# Fitting a minibinder to glycine cleavage system H protein

The binder covers a patch of bacterial glycine cleavage system H protein made of strands, neighbouring loops and the edge of a helix. Isoleucine, tyrosine and valine offer packing surfaces here, with acidic side chains close by.

Target sequence: MPDLSGMRFSQSHEWVKTDGDSATVGITEYAQSQLGDVIYLELPNVGQTLEQGGKLGVIESVKAASDLYSPVAGQVSEVNQELKEHPEYVNQDPYGKGWIIKLAGVKDNSALFDAKAYDAFVQGQSGS

Starting minibinder, 64 residues: SEEERRGRGWLSEREKEAALRILQRIAQILREEMKKIPEGSEEYRFLRSLYEDVKEIYRIVLAQ

Here is the predicted structure of the unmutated complex.
Amino acid sequence: MPDLSGMRFSQSHEWVKTDGDSATVGITEYAQSQLGDVIYLELPNVGQTLEQGGKLGVIESVKAASDLYSPVAGQVSEVNQELKEHPEYVNQDPYGKGWIIKLAGVKDNSALFDAKAYDAFVQGQSGS
Amino acid sequence: SEEERRGRGWLSEREKEAALRILQRIAQILREEMKKIPEGSEEYRFLRSLYEDVKEIYRIVLAQ
Repeated sequence: MPDLSGMRFSQSHEWVKTDGDSATVGITEYAQSQLGDVIYLELPNVGQTLEQGGKLGVIESVKAASDLYSPVAGQVSEVNQELKEHPEYVNQDPYGKGWIIKLAGVKDNSALFDAKAYDAFVQGQSGS
Repeated sequence: SEEERRGRGWLSEREKEAALRILQRIAQILREEMKKIPEGSEEYRFLRSLYEDVKEIYRIVLAQ
């Protein structure tokens, strides 16, 4: 398990890692395992403004499609262009190569989980 | 099944990776073309059916 300290997590299974007023966003190991093999992503445009919990795109696997939501507000500064030809990076390395967007001007208003709280949240869902 | 056992053993890892690469590229092209046409059209329904077929083949190759 990669070191997830310093990451925050949403109830919709996105992670965020901040550095100053910038942030990187992706989906969790749990989310990728539930989706199955990712084959396509609809990514936002660079320059697009997102609200906390706002839709950032769509992720499609061989068995399901799901909307993606931003865990924090900000303006899209980068999208991971590698995912257009390598959507499987989301499955293989969701916290590294599978990153999806980067944001600038981030103002964290969070009700986000830290790693321990997120793990407990996920286990409560599967255990019940 | 016999198909599942054959699938698991009939491709090298390199061939499997190449097949998945090709299928993903086709899936990408189909999804981008679908954006350009009305969702209620016969053309859209045809492309969507091809996209679903590509996803199924992708799944089968993954099971190798």

The binder's second and third helices face target Ile39, Tyr40, Glu60 and Val62. All structures and outcomes here come from computation, and none from experiment. Each candidate is built on and compared with the template, meaning the best design so far. Residues belong to the binder unless marked as the target's.

## Candidate 1

Q: Arg21 hydrogen-bonds to the backbone of target Glu85, Ala27 grazes target Ile39, and Lys55 rests against target Ile39 and Val62. True or false: lysine in place of Arg21, tyrosine in place of Ala27 and phenylalanine in place of Lys55 strengthen predicted binding.

A: False; predicted binding gets far weaker, and no reliable pose emerges. Tyrosine may crowd the space that alanine occupies, though its effect is not isolated.

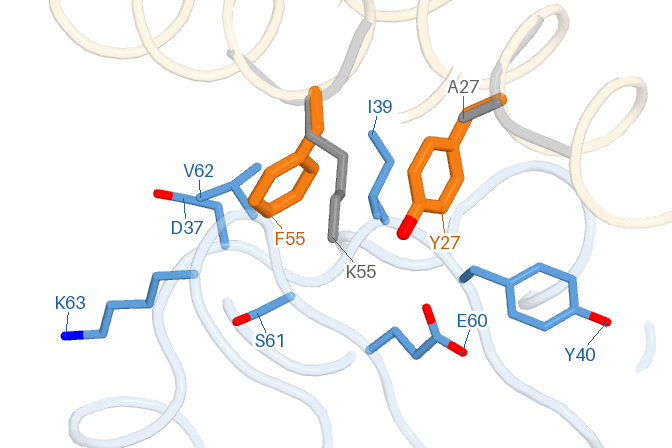
Phenylalanine in place of Lys55 and tyrosine in place of Ala27 are overlaid on the template's pose, with old side chains gray, new ones orange, and target residues, including Ile39 and Val62, blue. The close-ups each come from a single predicted structure, whose polar contacts are dashed; a bond that most other predictions lack is treated as absent in the text.

## Candidate 2

Q: Leu62 lies against target Asp37. Does lysine in place of both Leu62 and Arg21, with phenylalanine in place of Lys55, leave predicted binding better or worse?

A: Worse. Phe55 contacts target Ile39, Ser61 and Val62, and Lys62 forms a salt bridge with target Asp37. However, Lys21 makes no lasting contact, and a hydrogen bond to target Ile39's backbone passes from Gln24 to Gln28. Losing arginine's bond may outweigh the gains.

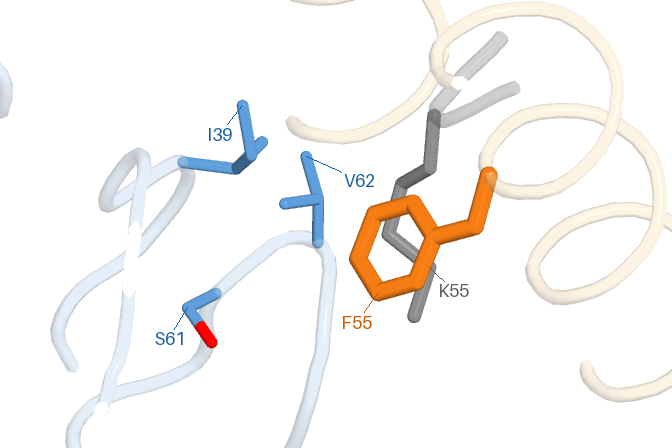
Phenylalanine in place of Lys55, beside target Ile39, Ser61 and Val62.

## Candidate 3

Q: Arg31 leans on target Tyr40 and pairs with target Glu60. With methionine in place of Arg31, phenylalanine in place of Lys55 and histidine in place of Leu62, is the binder predicted to be stronger or weaker?

A: Much weaker, with no dependable placement. Methionine cannot keep the salt bridge, which may contribute.

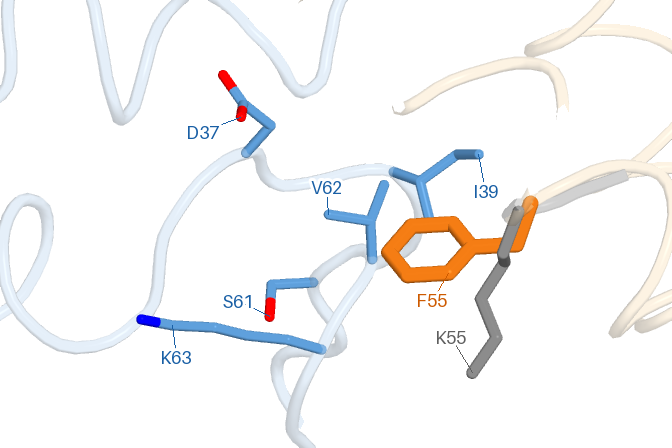
Phenylalanine in place of Lys55, overlaid on the template's pose near target Ile39 and Val62.

## Candidate 4

Q: Gln28 touches target Tyr40, and Tyr51 hydrogen-bonds to target Glu60. True or false: valine in place of Gln28, histidine in place of Tyr51 and phenylalanine in place of Leu62 improve modelled binding.

A: False; modelled binding weakens sharply. The pose is too uncertain for contacts to explain why.

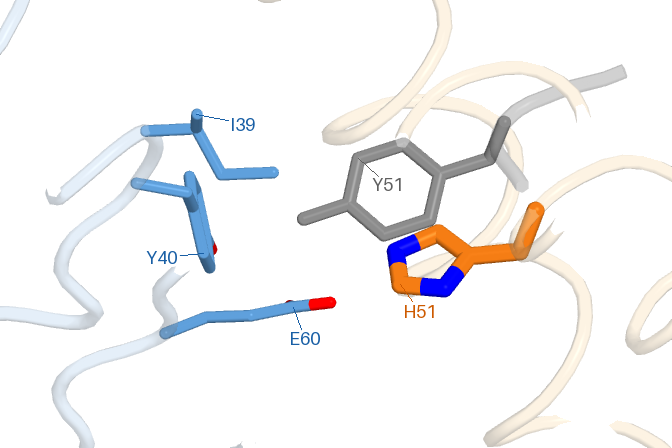
Histidine in place of Tyr51, near target Ile39, Tyr40 and Glu60.

## Candidate 5

Q: Gln24 hydrogen-bonds to the target backbone at Ile39 and Lys84 and touches target Ile39 and Pro87; Glu17 has no regular partner. Do arginine in place of Glu17, asparagine in place of Gln24 and glycine in place of Gln28 make computed binding better or worse?

A: Far worse, and the binder cannot be placed reliably. Asparagine may be too short for glutamine's bonds, but either accompanying mutation could matter.

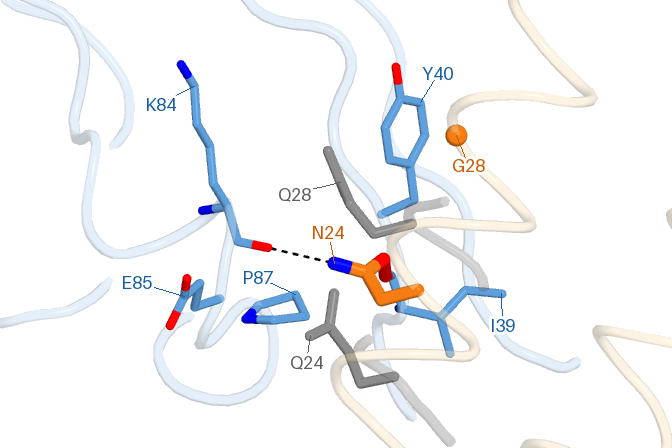
Asparagine in place of Gln24 and glycine in place of Gln28, near target Ile39, Tyr40 and Lys84.

## Candidate 6

Q: Tyr58 covers target Ile39 and Val62, while Lys35 skims target Tyr40 and Glu42. Is a candidate with isoleucine in place of each of Arg21, Lys35 and Tyr58 expected to bind more strongly or more weakly?

A: Far more weakly, without a credible pose. Losing both the aromatic ring and arginine's hydrogen bond is a plausible cause.

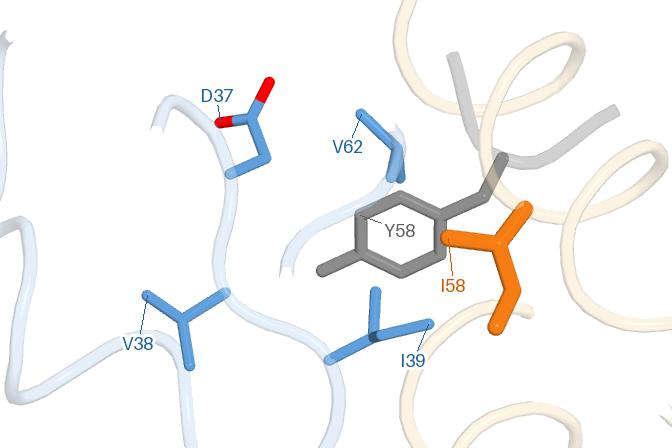
Isoleucine in place of Tyr58, near target Asp37, Ile39 and Val62.

## Candidate 7

Q: Gln24 still bonds to the target backbone, and Gln28 meets target Tyr40. True or false: threonine in place of Gln24 and glycine in place of Gln28 strengthen predicted binding.

A: True, predicted binding improves, and this becomes the template. Thr24 gives up the backbone bonds but stays against target Ile39 and Pro87, while Gly28 only brushes target Tyr40. Smaller residues may let helix 2 sit more comfortably. Candidate 5 also carries Gly28, so its loss probably involves Arg17 or Asn24.

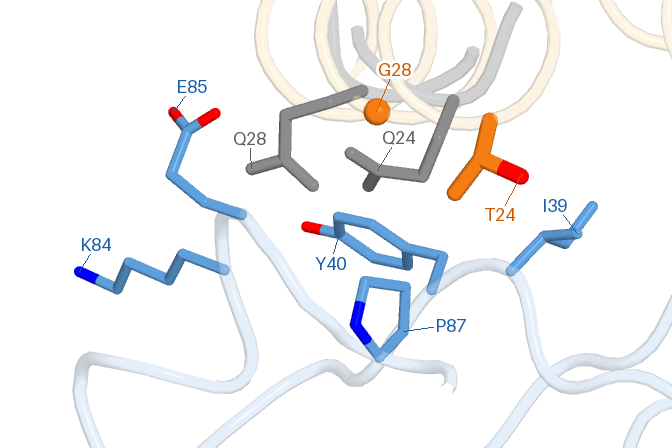
Threonine in place of Gln24 and glycine in place of Gln28, near target Ile39, Tyr40 and Pro87.

## Candidate 8

Q: Thr24 meets target Ile39 and Pro87, and Arg31 engages target Tyr40 and Glu60. Do arginine in place of Thr24 and leucine in place of Arg31 leave modelled binding better or worse?

A: Much worse, with no trustworthy pose. Arginine may overfill position 24, while leucine retains bulk without a salt bridge.

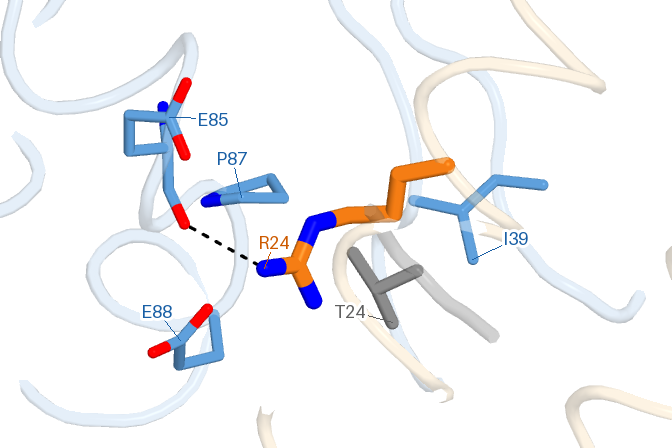
Arginine in place of Thr24, overlaid on the template's pose near target Ile39 and Pro87.

## Candidate 9

Q: Arg31 and Tyr51 both bond to target Glu60, and touch target Tyr40 and Ile39 respectively. With glycine in place of Arg31 and phenylalanine in place of Tyr51, is predicted binding stronger or weaker?

A: Stronger, and both mutations carry forward. Gly31's backbone hydrogen-bonds to target Tyr40, and Phe51 nestles against target Ile39, Tyr40 and Glu60. Lys35 now rests on target Glu42, and Arg48 takes over the salt bridge to target Glu60, although the similarly charged Glu52 also approaches that glutamate. Together, the mutations probably allow a closer fit.

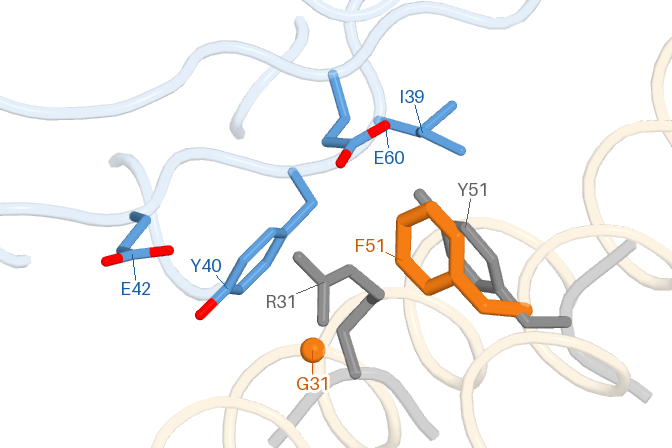
Phenylalanine in place of Tyr51 and glycine in place of Arg31, near target Ile39, Tyr40 and Glu60.

## Candidate 10

Q: Gly28 grazes target Tyr40, while Glu32 lies against it and hydrogen-bonds to it. True or false: glutamine in place of Gly28 and methionine in place of Glu32 improve computed binding.

A: False; computed binding gets weaker. Gln28 reaches target Tyr40 and Lys84, and Leu62 meets target Asp37, but Met32 scarcely contacts target Tyr40. Phe51 and Lys55 lose their packing against target Ile39, and Tyr58 its bond to target Asp37. Changes on helix 2 seem to unsettle helix 3.

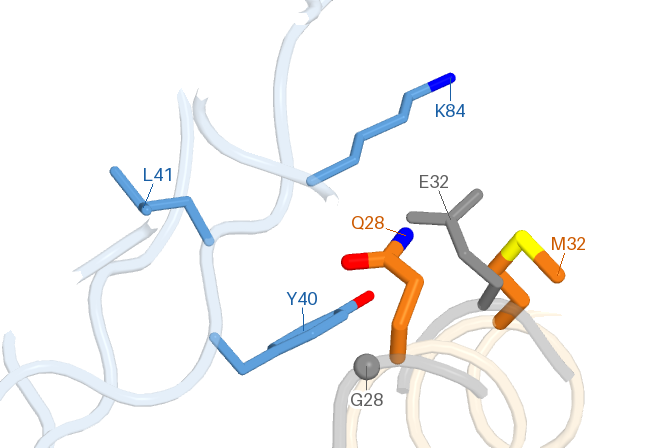
Methionine in place of Glu32 and glutamine in place of Gly28, near target Tyr40 and Lys84.

## Candidate 11

Q: Phe51 and Tyr58 both press against target Ile39, and Tyr58 bonds to target Asp37. Do methionine in place of Phe51 and glutamine in place of Tyr58 make predicted binding better or worse?

A: Far worse. Met51 makes only glancing contacts, and Gln58 keeps target Ile39 and Val62 but loses target Asp37. Gly31's hydrogen bond also disappears. Extra packing by Lys55 and Leu62 apparently cannot replace the broad, rigid rings.

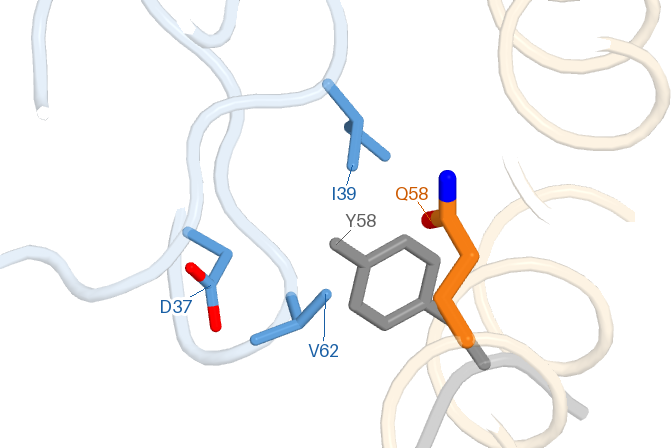
Glutamine in place of Tyr58, beside target Asp37, Ile39 and Val62.

## Candidate 12

Q: Lys35 touches target Glu42 and bonds to target Leu43's backbone; Leu20 and Asp53 lack lasting target contacts. With lysine in place of Leu20, isoleucine in place of Lys35 and histidine in place of Asp53, is modelled binding stronger or weaker?

A: Stronger, and all three enter the template. Lys20 forms a salt bridge with target Asp37, Ile35 keeps the packing but loses the backbone bond, and His53 remains unengaged. The bridge is a plausible contributor, though no candidate isolates it.

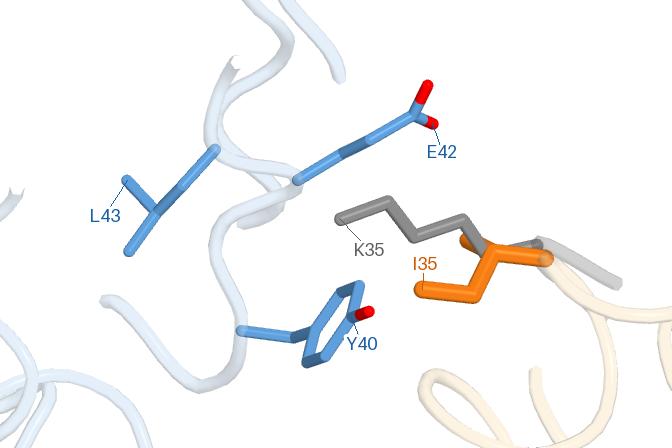
Isoleucine in place of Lys35, near target Tyr40, Glu42 and Leu43.

## Candidate 13

Q: Loop residues Ser1 and Ser12 have no consistent target partners. True or false: asparagine in place of Ser1 and threonine in place of Ser12 strengthen predicted binding.

A: False; predicted binding is essentially unchanged, probably because neither replacement engages the target. The template stays.

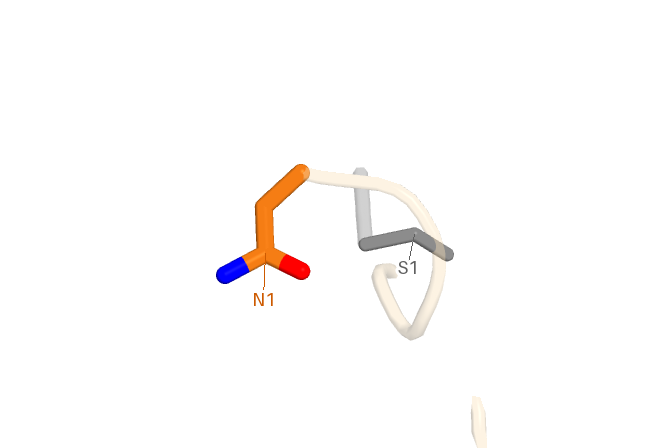
Asparagine in place of Ser1, with no target residue near enough to draw.

## Candidate 14

Q: Lys20 pairs with target Asp37, and Gly31's backbone bonds to target Tyr40. Do serine in place of Lys20 and phenylalanine in place of Gly31 leave computed binding better or worse?

A: Much worse, with no convincing placement. Serine cannot form the salt bridge, and a ring at position 31 may push the helix away.

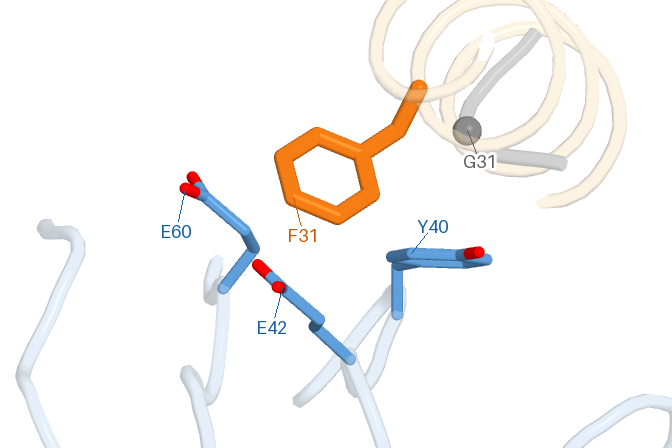
Phenylalanine in place of Gly31, near target Tyr40, Glu42 and Glu60.

## Candidate 15

Q: Glu32 bonds to target Tyr40, and Arg48 pairs with target Glu60. With leucine in place of Glu32 and glutamate in place of Arg48, is expected binding stronger or weaker?

A: Far weaker, and the pose is uncertain. Leucine's side chain cannot hydrogen-bond, and Glu48 probably repels target Glu60.

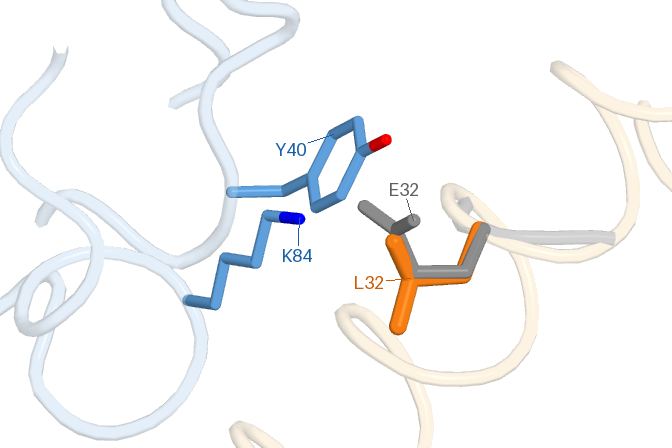
Leucine in place of Glu32, overlaid on the template's pose near target Tyr40 and Lys84.

## Candidate 16

Q: Lys55 lies across target Ile39 and Val62, pairs with target Glu60 and bonds to target Ser61's backbone. True or false: tyrosine in place of Lys55, arginine in place of Lys20 and glutamine in place of Gly31 improve predicted binding.

A: False; predicted binding falls steeply, leaving no reliable pose. Arginine preserves the charge at position 20, so crowding at 31 or the lost charge at 55 seems the likelier cause.

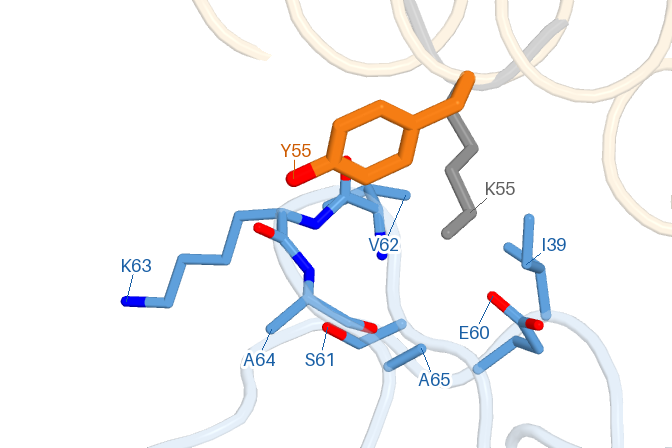
Tyrosine in place of Lys55, overlaid on the template's pose near target Ile39, Glu60 and Val62.

## What the target wants

Candidate 12, which inherits the mutations of candidates 7 and 9, is the best design and is predicted to bind far better than the start.

Final sequence: SEEERRGRGWLSEREKEAAKRILTRIAGILGEEMIKIPEGSEEYRFLRSLFEHVKEIYRIVLAQ

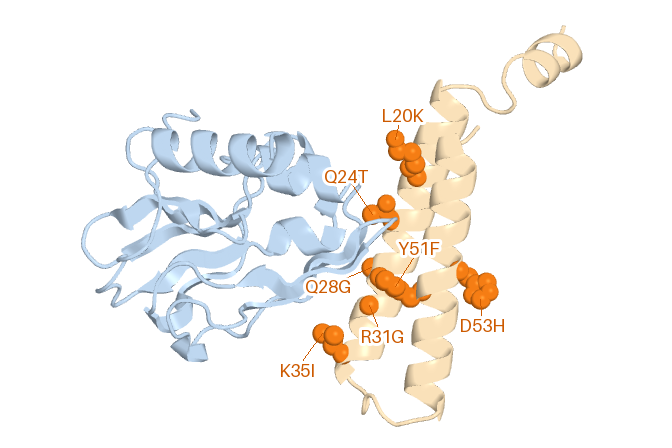
The final complex, with the target pale blue, the binder pale orange and side chains that differ from the start as orange spheres.

Because the mutations come in groups, preferences at single positions are inferences. Along helix 2, the predictions favor small residues facing target Ile39, Tyr40 and Pro87: Thr24, Ala27, Gly28 and Gly31. Beside them, Glu32 hydrogen-bonds to target Tyr40 and Ile35 rests on target Glu42. On helix 3, they favor the aromatic rings of Phe51 and Tyr58 around target Ile39, while Arg59 bonds to target Val62's backbone.

The target's acids are best met by positive side chains, with Lys20 at target Asp37 and both Arg48 and Lys55 at target Glu60. The predictions disfavor combinations that add bulk at 24, 27, 28 or 31, make 32 hydrophobic, replace the rings at 51 and 58, or remove those positive charges.